User: The target is an HTH luxR-type domain-containing protein from Vibrionaceae, and the binder is an 84-residue minibinder.

Target sequence: MKDVLEIIEKIRMAESKDELGNILGEMTSVIGLEYYLLGHTKAESMLSSETTIIDNYPSAWRNTYKSEKLVKHDPSVEYCLSRSSPISWHQLRERPLKHSQKDFMLQAHESGLKAGFCIPLHGAKSEFCMINFGSSCDDTAHIDSAILKAQIVAPALFDKMAQLKKRADISLTKRETECLLWVSEGKSSWETSVIIGCSERTVVFHLTNAMSKLGCANRYQAVSKAIILGLIRPAI

Starting design: MDFTIPASMLKIASAGGRSLFIANVDVSYVDRNGNDRVAPFPFPLIVDNDDDDDDDDDAEFAALFALAFAMHLAKRRVEEAERQ

Computed backbone of the complex, before any changes:
């Protein structure tokens, strides 16, 4: 229990996704397991979603999962999206699974994901988090104890992920941000230049730089992407 | 109510360790009156990569997780609409 409380304090102090990855690794070791995967997604009323994965799963498994599009056959994802209770992978195998889902569980087991569990977390406004811990050792003796410890930590991980999503990875300058905000308000480059006190050509340069940083072909795509990435917040 | 939810996604853009995909999610079902229905949902998916050097494989892995969530939300939206 002291180790769990110490991990919660480390989560509260974490300032980056990389720090959370290190803490997840520490948590995994504390509960006697080997692998972790945290998936966090937040959707805004079917307008868009933002998803982050933090994991140390084997690369070969990740490649197989992608190439065979296994997500639609993954019963842990199906279970966790509709349920609030944790489930061990052993318990998941005992559920009434489709043939393709049974094949998935066998394939994951053969790939080194042999014993483990999933913790679903559901927030308000279409926010979802799924936290997995697992091992290549097929010993299930300590899984129930590990679930209890992870369940105590899981809400702190969920809250921290939501907190960190406010930070952008793309760095827009103050002028680029100002120009995009006025475009989002329906202002032309000329109108924006009058508002912020520069030439129209200067506004065009800032918008072009913002478009380049965001990988967009036009300013309205750049506004949309900047809003989605949390780089600007337009007035309602 | 039983749903069939075919879905596809297409990568649109990448910048700064993030990728944008557009998912096309179709919720197919038979309603309470026995009528065949299809409800389409285009859904932007923004995913973080762990690797800023960009490996499309890392972005696609995260996008598959996001797609499963989008399919779930689309299903819930149809279920709510059908309760009315």
């Amino acid at each position: 229990m002291k180790d769990v409380l110490e991990i919660i304090e480390k989560i509260r102090m974490a300032e980056s996704k990389d720090e959370l990855g290190n803490i997840l690794g520490e948590m995994t070791s504390v509960i006697g397991l080997e692998y972790y995967l945290l998936g966090h997604t937040k959707a805004e009323s079917m307008l868009s979603s933002e998803t982050t994965i933090i994991d140390n799963y084997p690369s070969a498994w990740r490649n197989t999962y992608k190439s065979e599009k296994l997500v639609k056959h993954d019963p842990s994802v199906e279970y966790c999206l509709s349920r609030s209770s944790p489930i061990s992978w052993h318990q998941l195998r005992e559920r009434p699974l489709k043939h393709s889902q049974k094949d998935f569980m066998l394939q994951a087991h053969e790939s080194g994901l042999k014993a483990g569990f999933c913790i679903p977390l559901h927030g308000a406004k279409s926010e979802f988090c799924m936290i997995n811990f697992g091992s290549s050792c097929d010993d299930t003796a300590h899984i129930d104890s590990a679930i209890l410890k992870a369940q105590i930590v899981a809400p702190a991980l969920f809250d921290k992920m939501a907190q960190l999503k406010k930070r952008a990875d793309i760095s827009l300058t103050k002028r680029e941000t100002e120009c995009l905000l006025w475009v989002s308000e329906g202002k032309s480059s000329w109108e924006t230049s009058v508002i912020i006190g520069c030439s129209e050509r200067t506004v065009v340069f800032h918008l072009t730089n913002a478009m380049s940083k965001l990988g967009c072909a036009n300013r309205y795509q750049a506004v949309s992407k900047a809003i989605i990435l949390g780089l600007i917040r337009p007035a309602i | 109510m039983d749903f069939t939810i075919p879905a596809s996604m297409l990568k649109i853009a990448s910048a700064g360790g993030r990728s944008l995909f557009i998912a096309n999610v179709d919720v197919s079902y038979v309603d309470r009156n026995g009528n065949d229905r299809v409800a389409p949902f285009p859904f932007p998916l923004i995913v973080d990569n762990d690797d800023d050097d960009d490996d499309d494989d890392d972005a696609e892995f995260a996008a598959l997780f996001a797609l499963a969530f989008a399919m779930h939300l689309a299903k819930r939206r149809v279920e709510e609409a059908e309760r009315q």

How does the starting design sit on the target?

Advisor: The binder's third strand pairs with the target's S49 and T51 through the backbones of P44, I46 and D48. Its helix lays F61, F65 and F69 across a largely hydrophobic surface that includes the target's I53, Y65, L81 and F128. Nearby, the binder's D57 and D58 form salt bridges with the target's K66 and R62. All structures and binding effects here are computed, not measured, and may be mistaken.

User: Will the target be bound less tightly after D to N at position 48?

Advisor: No, about equally tightly by prediction, so the start remains the incumbent, the best design so far. The binder's D48 lies close to the like charge of the target's E50. Asparagine turns this into a hydrogen bond and keeps the strand pairing, but the binder's D50 now approaches the target's D18, which may offset the benefit.

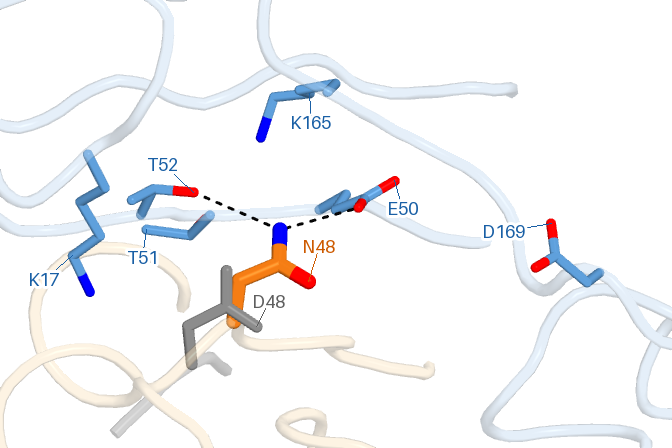
D to N at position 48 near the target's E50, T51 and T52, with the old side chain gray, the new one orange and target residues blue. In every panel, a dashed line is a polar contact in that particular model; some don't hold up in repeat predictions, and the text doesn't count them.

User: Is binding better after F to H at position 61, or not?

Advisor: It is predicted to be far worse. The binder's F61 rests against the target's L37, I53, R62, Y65 and K66. The histidine design has no reliable placement, and a smaller, more polar ring probably fills this site poorly.

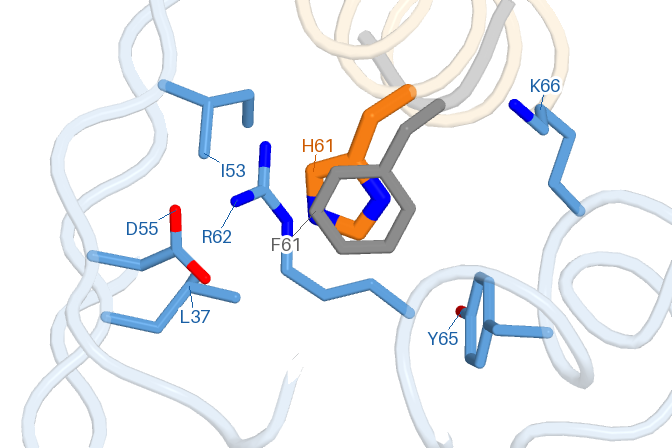
F to H at position 61, among the target's L37, I53, R62 and Y65.

User: With E to Y at position 60 and H to L at position 72, is the design a stronger binder than the incumbent, or a weaker one?

Advisor: A much weaker one, by prediction. On the binder's helix, E60 only grazes the target's K66 and K69, while H72 leans on the target's L81. No dependable complex emerges for the new design, and neither substitution can be blamed alone.

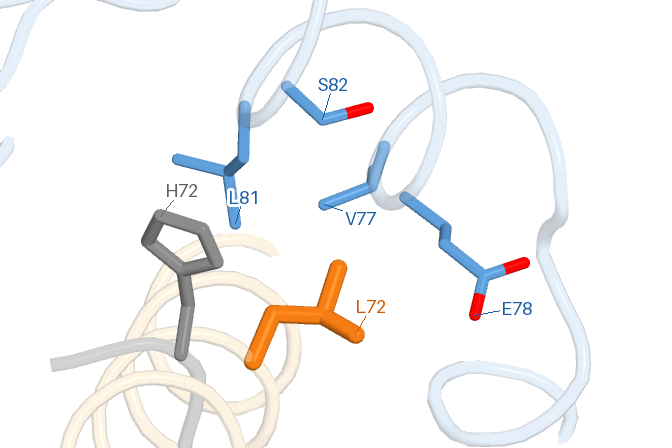
H to L at position 72, beside the target's V77, L81 and S82.

User: Does P to R at position 42, with F to Y at position 61, leave binding intact?

Advisor: Yes, and predicted binding improves, making this the incumbent. The binder's P42 brushes the target's M46, whereas R42 has no lasting contact. Y61 keeps most of the phenylalanine's packing, leaves the target's L37 and hydrogen bonds to its D55. A ring tipped with a hydroxyl plausibly suits a hydrophobic site edged by an acid, though either substitution could account for the gain.

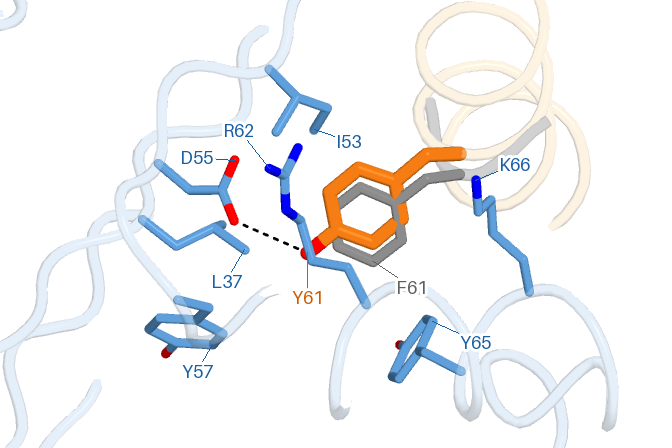
F to Y at position 61, among the target's I53, D55, R62 and Y65.

User: Will the target be held less tightly after D to N at position 48, Y to F at position 61 and L to Q at position 64?

Advisor: No, the computed binding is about equal, and the incumbent stays. N48 hydrogen bonds to the target's E50 and T52, F61 gives up the bond to its D55, and Q64 still touches its V71. Either the changes cancel, or the tyrosine's hydrogen bond matters little.

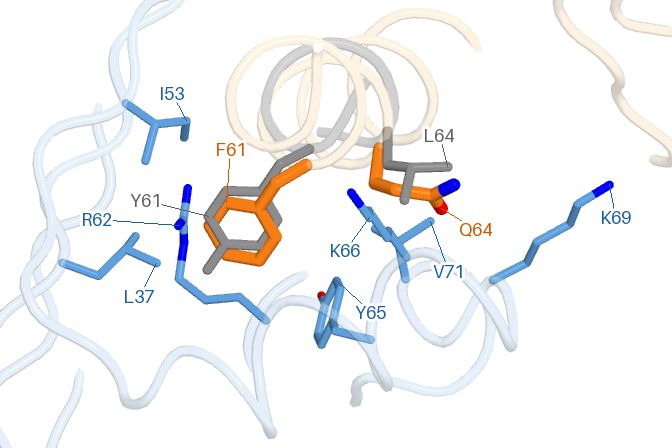
Y to F at position 61 and L to Q at position 64, near the target's I53, Y65 and V71.

User: Is binding better after A to H at position 66?

Advisor: No, the prediction is far worse. The binder's A66 sits on the helix directly against the target's T51. The histidine design finds no convincing fit, which suggests there is room for a methyl group but not a ring.

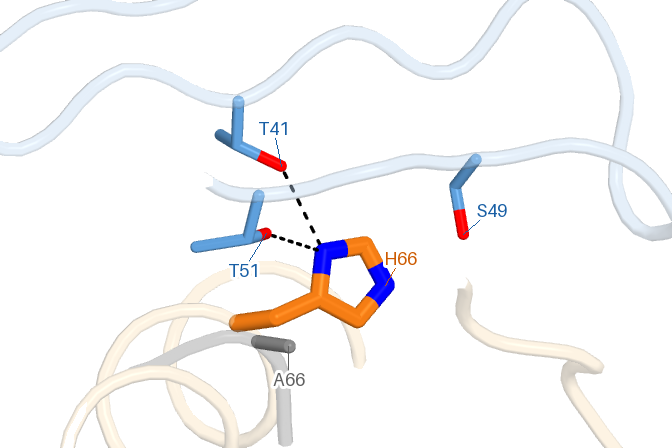
A to H at position 66, beside the target's T41, S49 and T51.

User: Take F to L at position 65, F to Y at position 69 and L to V at position 73. Stronger than the incumbent, or weaker?

Advisor: Weaker, as modelled. L65 keeps the contacts with the target's T51 and I53, Y69 leaves its L81 and hydrogen bonds to the backbone of its S126, and V73 loses a faint contact with that serine. The backbone bond between the binder's P44 and the target's S49 also disappears. Looser strand pairing may contribute, but no single substitution is shown to cause it.

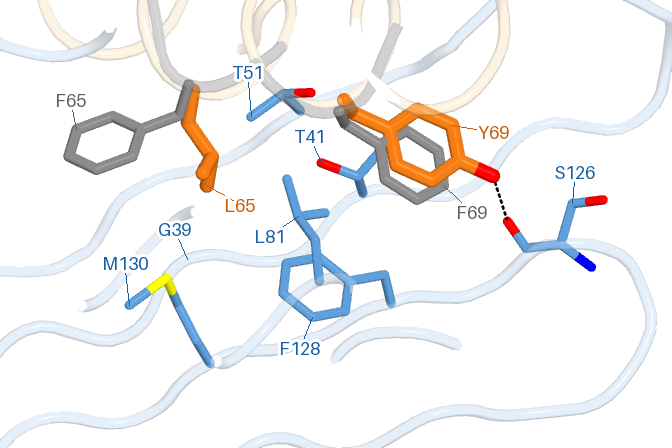
F to L at position 65 and F to Y at position 69, near the target's T51, L81, S126 and F128.

User: Does P to N at position 44 leave binding intact?

Advisor: Yes, and it is predicted to improve it, so N44 joins R42 and Y61 in the incumbent. Proline already pairs with the target's S49, but it has no backbone NH to donate. Asparagine keeps that bond and adds one to the backbone of the target's L47. The gain probably comes from longer strand pairing more than from the side chain.

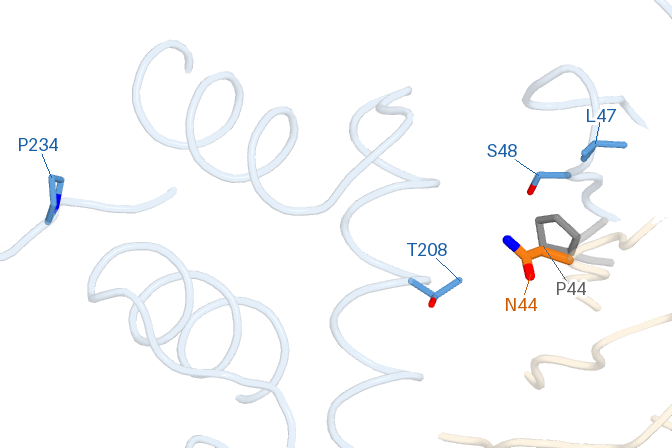
P to N at position 44, beside the target's L47, S48 and P234.

User: Will the target be bound less tightly after N to H at position 44, A to R at position 62 and F to Q at position 69?

Advisor: Yes, far less tightly by prediction. In the incumbent, N44 pairs with the target's strand, A62 sits against its I53, and F69 covers its T41, S126 and F128. The new design cannot be placed with confidence. Crowding by arginine and loss of the aromatic ring are both plausible causes, but the effects cannot be separated.

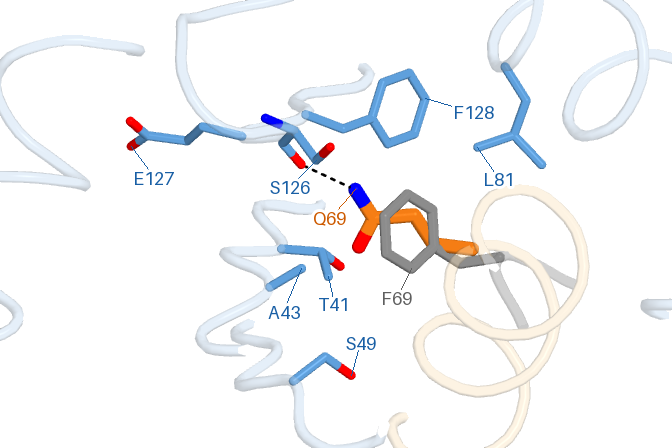
F to Q at position 69, among the target's T41, L81, S126 and F128.

User: Is binding better after K to Q at position 11 and S to L at position 14, or not?

Advisor: No, it is expected to be worse. Both positions lie on the binder's first strand and start without steady target contacts. Q11 still has none, while L14 reaches the target's K225. The contacts do not explain the decline.

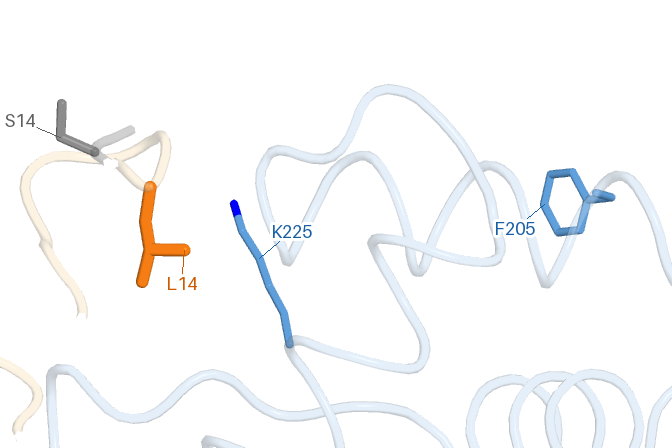
S to L at position 14, near the target's F205 and K225.

User: Which better describes L to Q at position 64 alone, a stronger binder or a weaker one?

Advisor: Neither; it is predicted to bind equivalently and is not kept. Leucine lies against the target's Y65, K66 and V71. Glutamine touches the target's K66, K69 and V71 and hydrogen bonds to the K66 backbone. The binder also shifts, and its E60 loses a salt bridge to the target's K69, so gains and losses may balance.

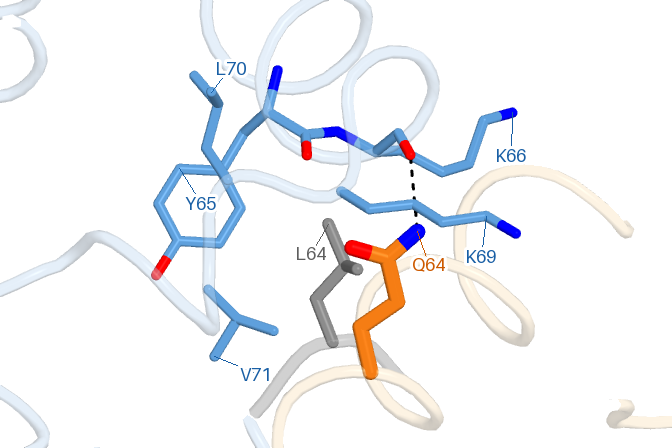
L to Q at position 64, beside the target's Y65, K66, K69 and V71.

User: Does F to Y at position 69, on its own, leave binding intact?

Advisor: No, it severely impairs predicted binding. Tyrosine keeps the contacts with the target's T41, S126 and F128, adds its L81 and hydrogen bonds to the S126 backbone. These contacts do not account for the loss. Burying a hydroxyl can cost more than its hydrogen bond returns, but that is only a possibility here.

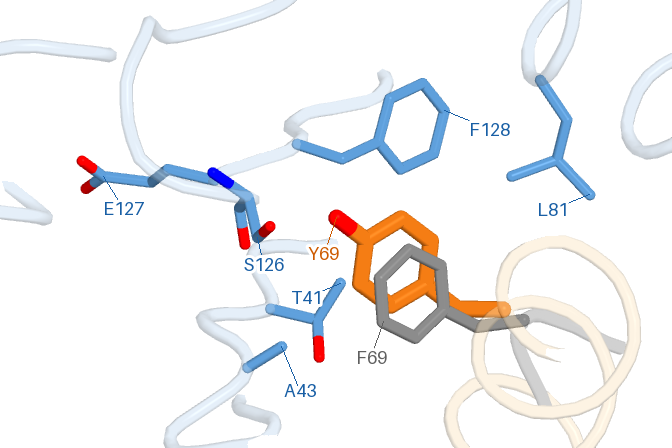
F to Y at position 69, among the target's T41, L81, S126 and F128.

User: With N44 now in the binder, will the target be bound less tightly after D to N at position 48?

Advisor: No, the prediction is again about equal, and the incumbent stands. A hydrogen bond replaces the repulsion with the target's E50, while the binder's D50 again comes near the like charge of the target's D18.

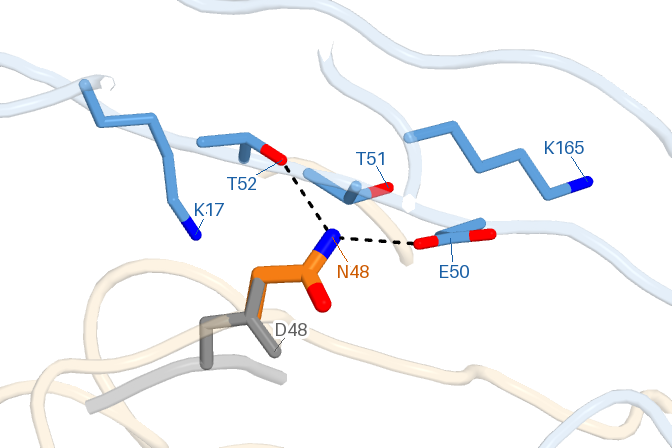
D to N at position 48, near the target's K17, E50 and T52.

User: Is binding better with both L to Q at position 64 and F to Y at position 69?

Advisor: Not better; it is essentially unchanged as modelled, so neither is kept. Q64 and Y69 add hydrogen bonds to the backbones of the target's K66 and S126, and the binder's E60 loses its salt bridge. Y69 makes the same contacts as it does alone, yet the large penalty is gone. Its cost seems to depend on its surroundings in a way the contacts do not reveal.

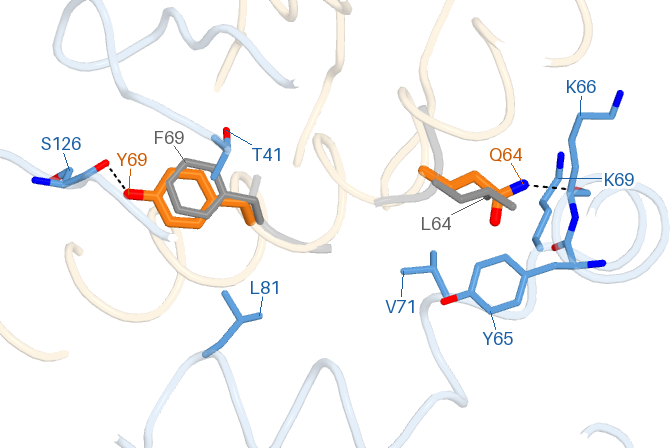
L to Q at position 64 and F to Y at position 69, near the target's K66, V71, L81 and S126.

User: Is the design with D to N at position 48, L to Q at position 64 and L to R at position 73 stronger or weaker than the incumbent?

Advisor: Stronger, by prediction, and all three substitutions carry forward. L73 has no stable contact, whereas R73 reaches the target's A43 and hydrogen bonds to the backbone of its M46. N48 bonds to the target's K17, E50 and T52, and Q64 to the backbone of its K66. Since N48 and Q64 are each neutral alone, arginine is a likely contributor, but it is never tried separately and the combination may matter.

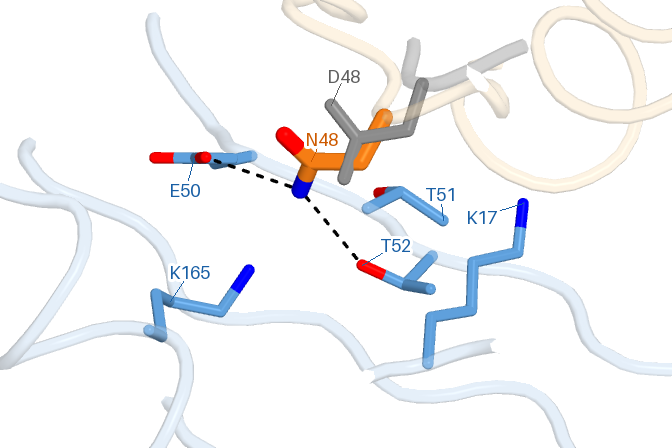
D to N at position 48, beside the target's K17, E50, T51 and T52.

User: Does D to N at position 58 leave binding intact?

Advisor: Yes, predicted binding is essentially untouched, and the incumbent keeps D58. The salt bridge from this helix position to the target's R62 becomes a hydrogen bond, suggesting that a neutral polar partner serves about as well.

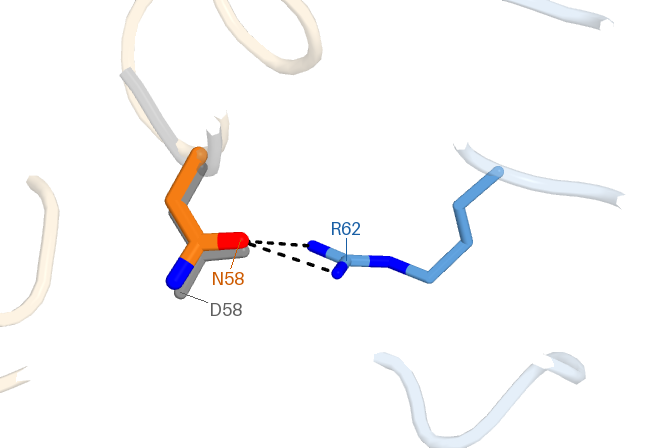
D to N at position 58, beside the target's R62.

User: Which design is best overall?

Advisor: The one carrying R42, N44, N48, Y61, Q64 and R73. It is predicted to bind far better than the start, with a confidently modelled interface.

Final design: MDFTIPASMLKIASAGGRSLFIANVDVSYVDRNGNDRVAPFRFNLIVNNDDDDDDDDDAEYAAQFALAFAMHRAKRRVEEAERQ

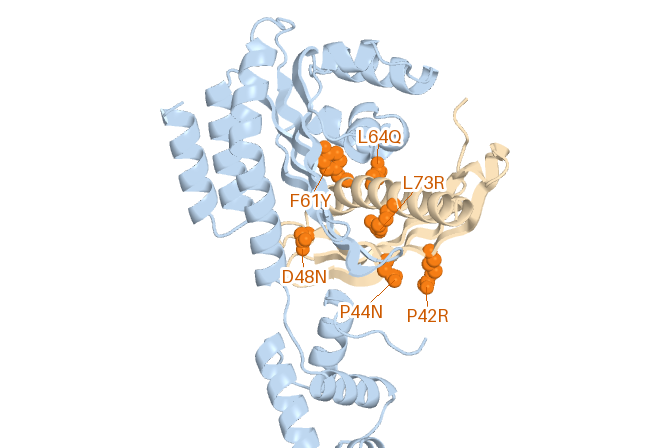
The whole final complex, with the target pale blue, the binder pale orange and side chains that differ from the start as orange spheres.

User: What does this target want from a binder?

Advisor: The predictions favor a strand whose positions 44, 46 and 48 pair with the target's L47, S49 and T51, apparently helped by a free backbone NH at 44. On the binder's helix, they favor phenylalanine or tyrosine at 61, against the target's I53 and Y65. The best design keeps phenylalanine at 65 and 69 on the hydrophobic surface and alanine at 62 and 66, although 62 and 65 are never changed alone. Arginine at 73 is favored in combination with N48 and Q64. There is latitude for aspartate or asparagine at 48 and 58, and for leucine or glutamine at 64.

The predictions argue against proline at binder position 44, histidine at 61 or 66, and tyrosine at 69, which is tolerated only alongside Q64. They also show that an added hydrogen bond or contact does not by itself mean tighter computed binding.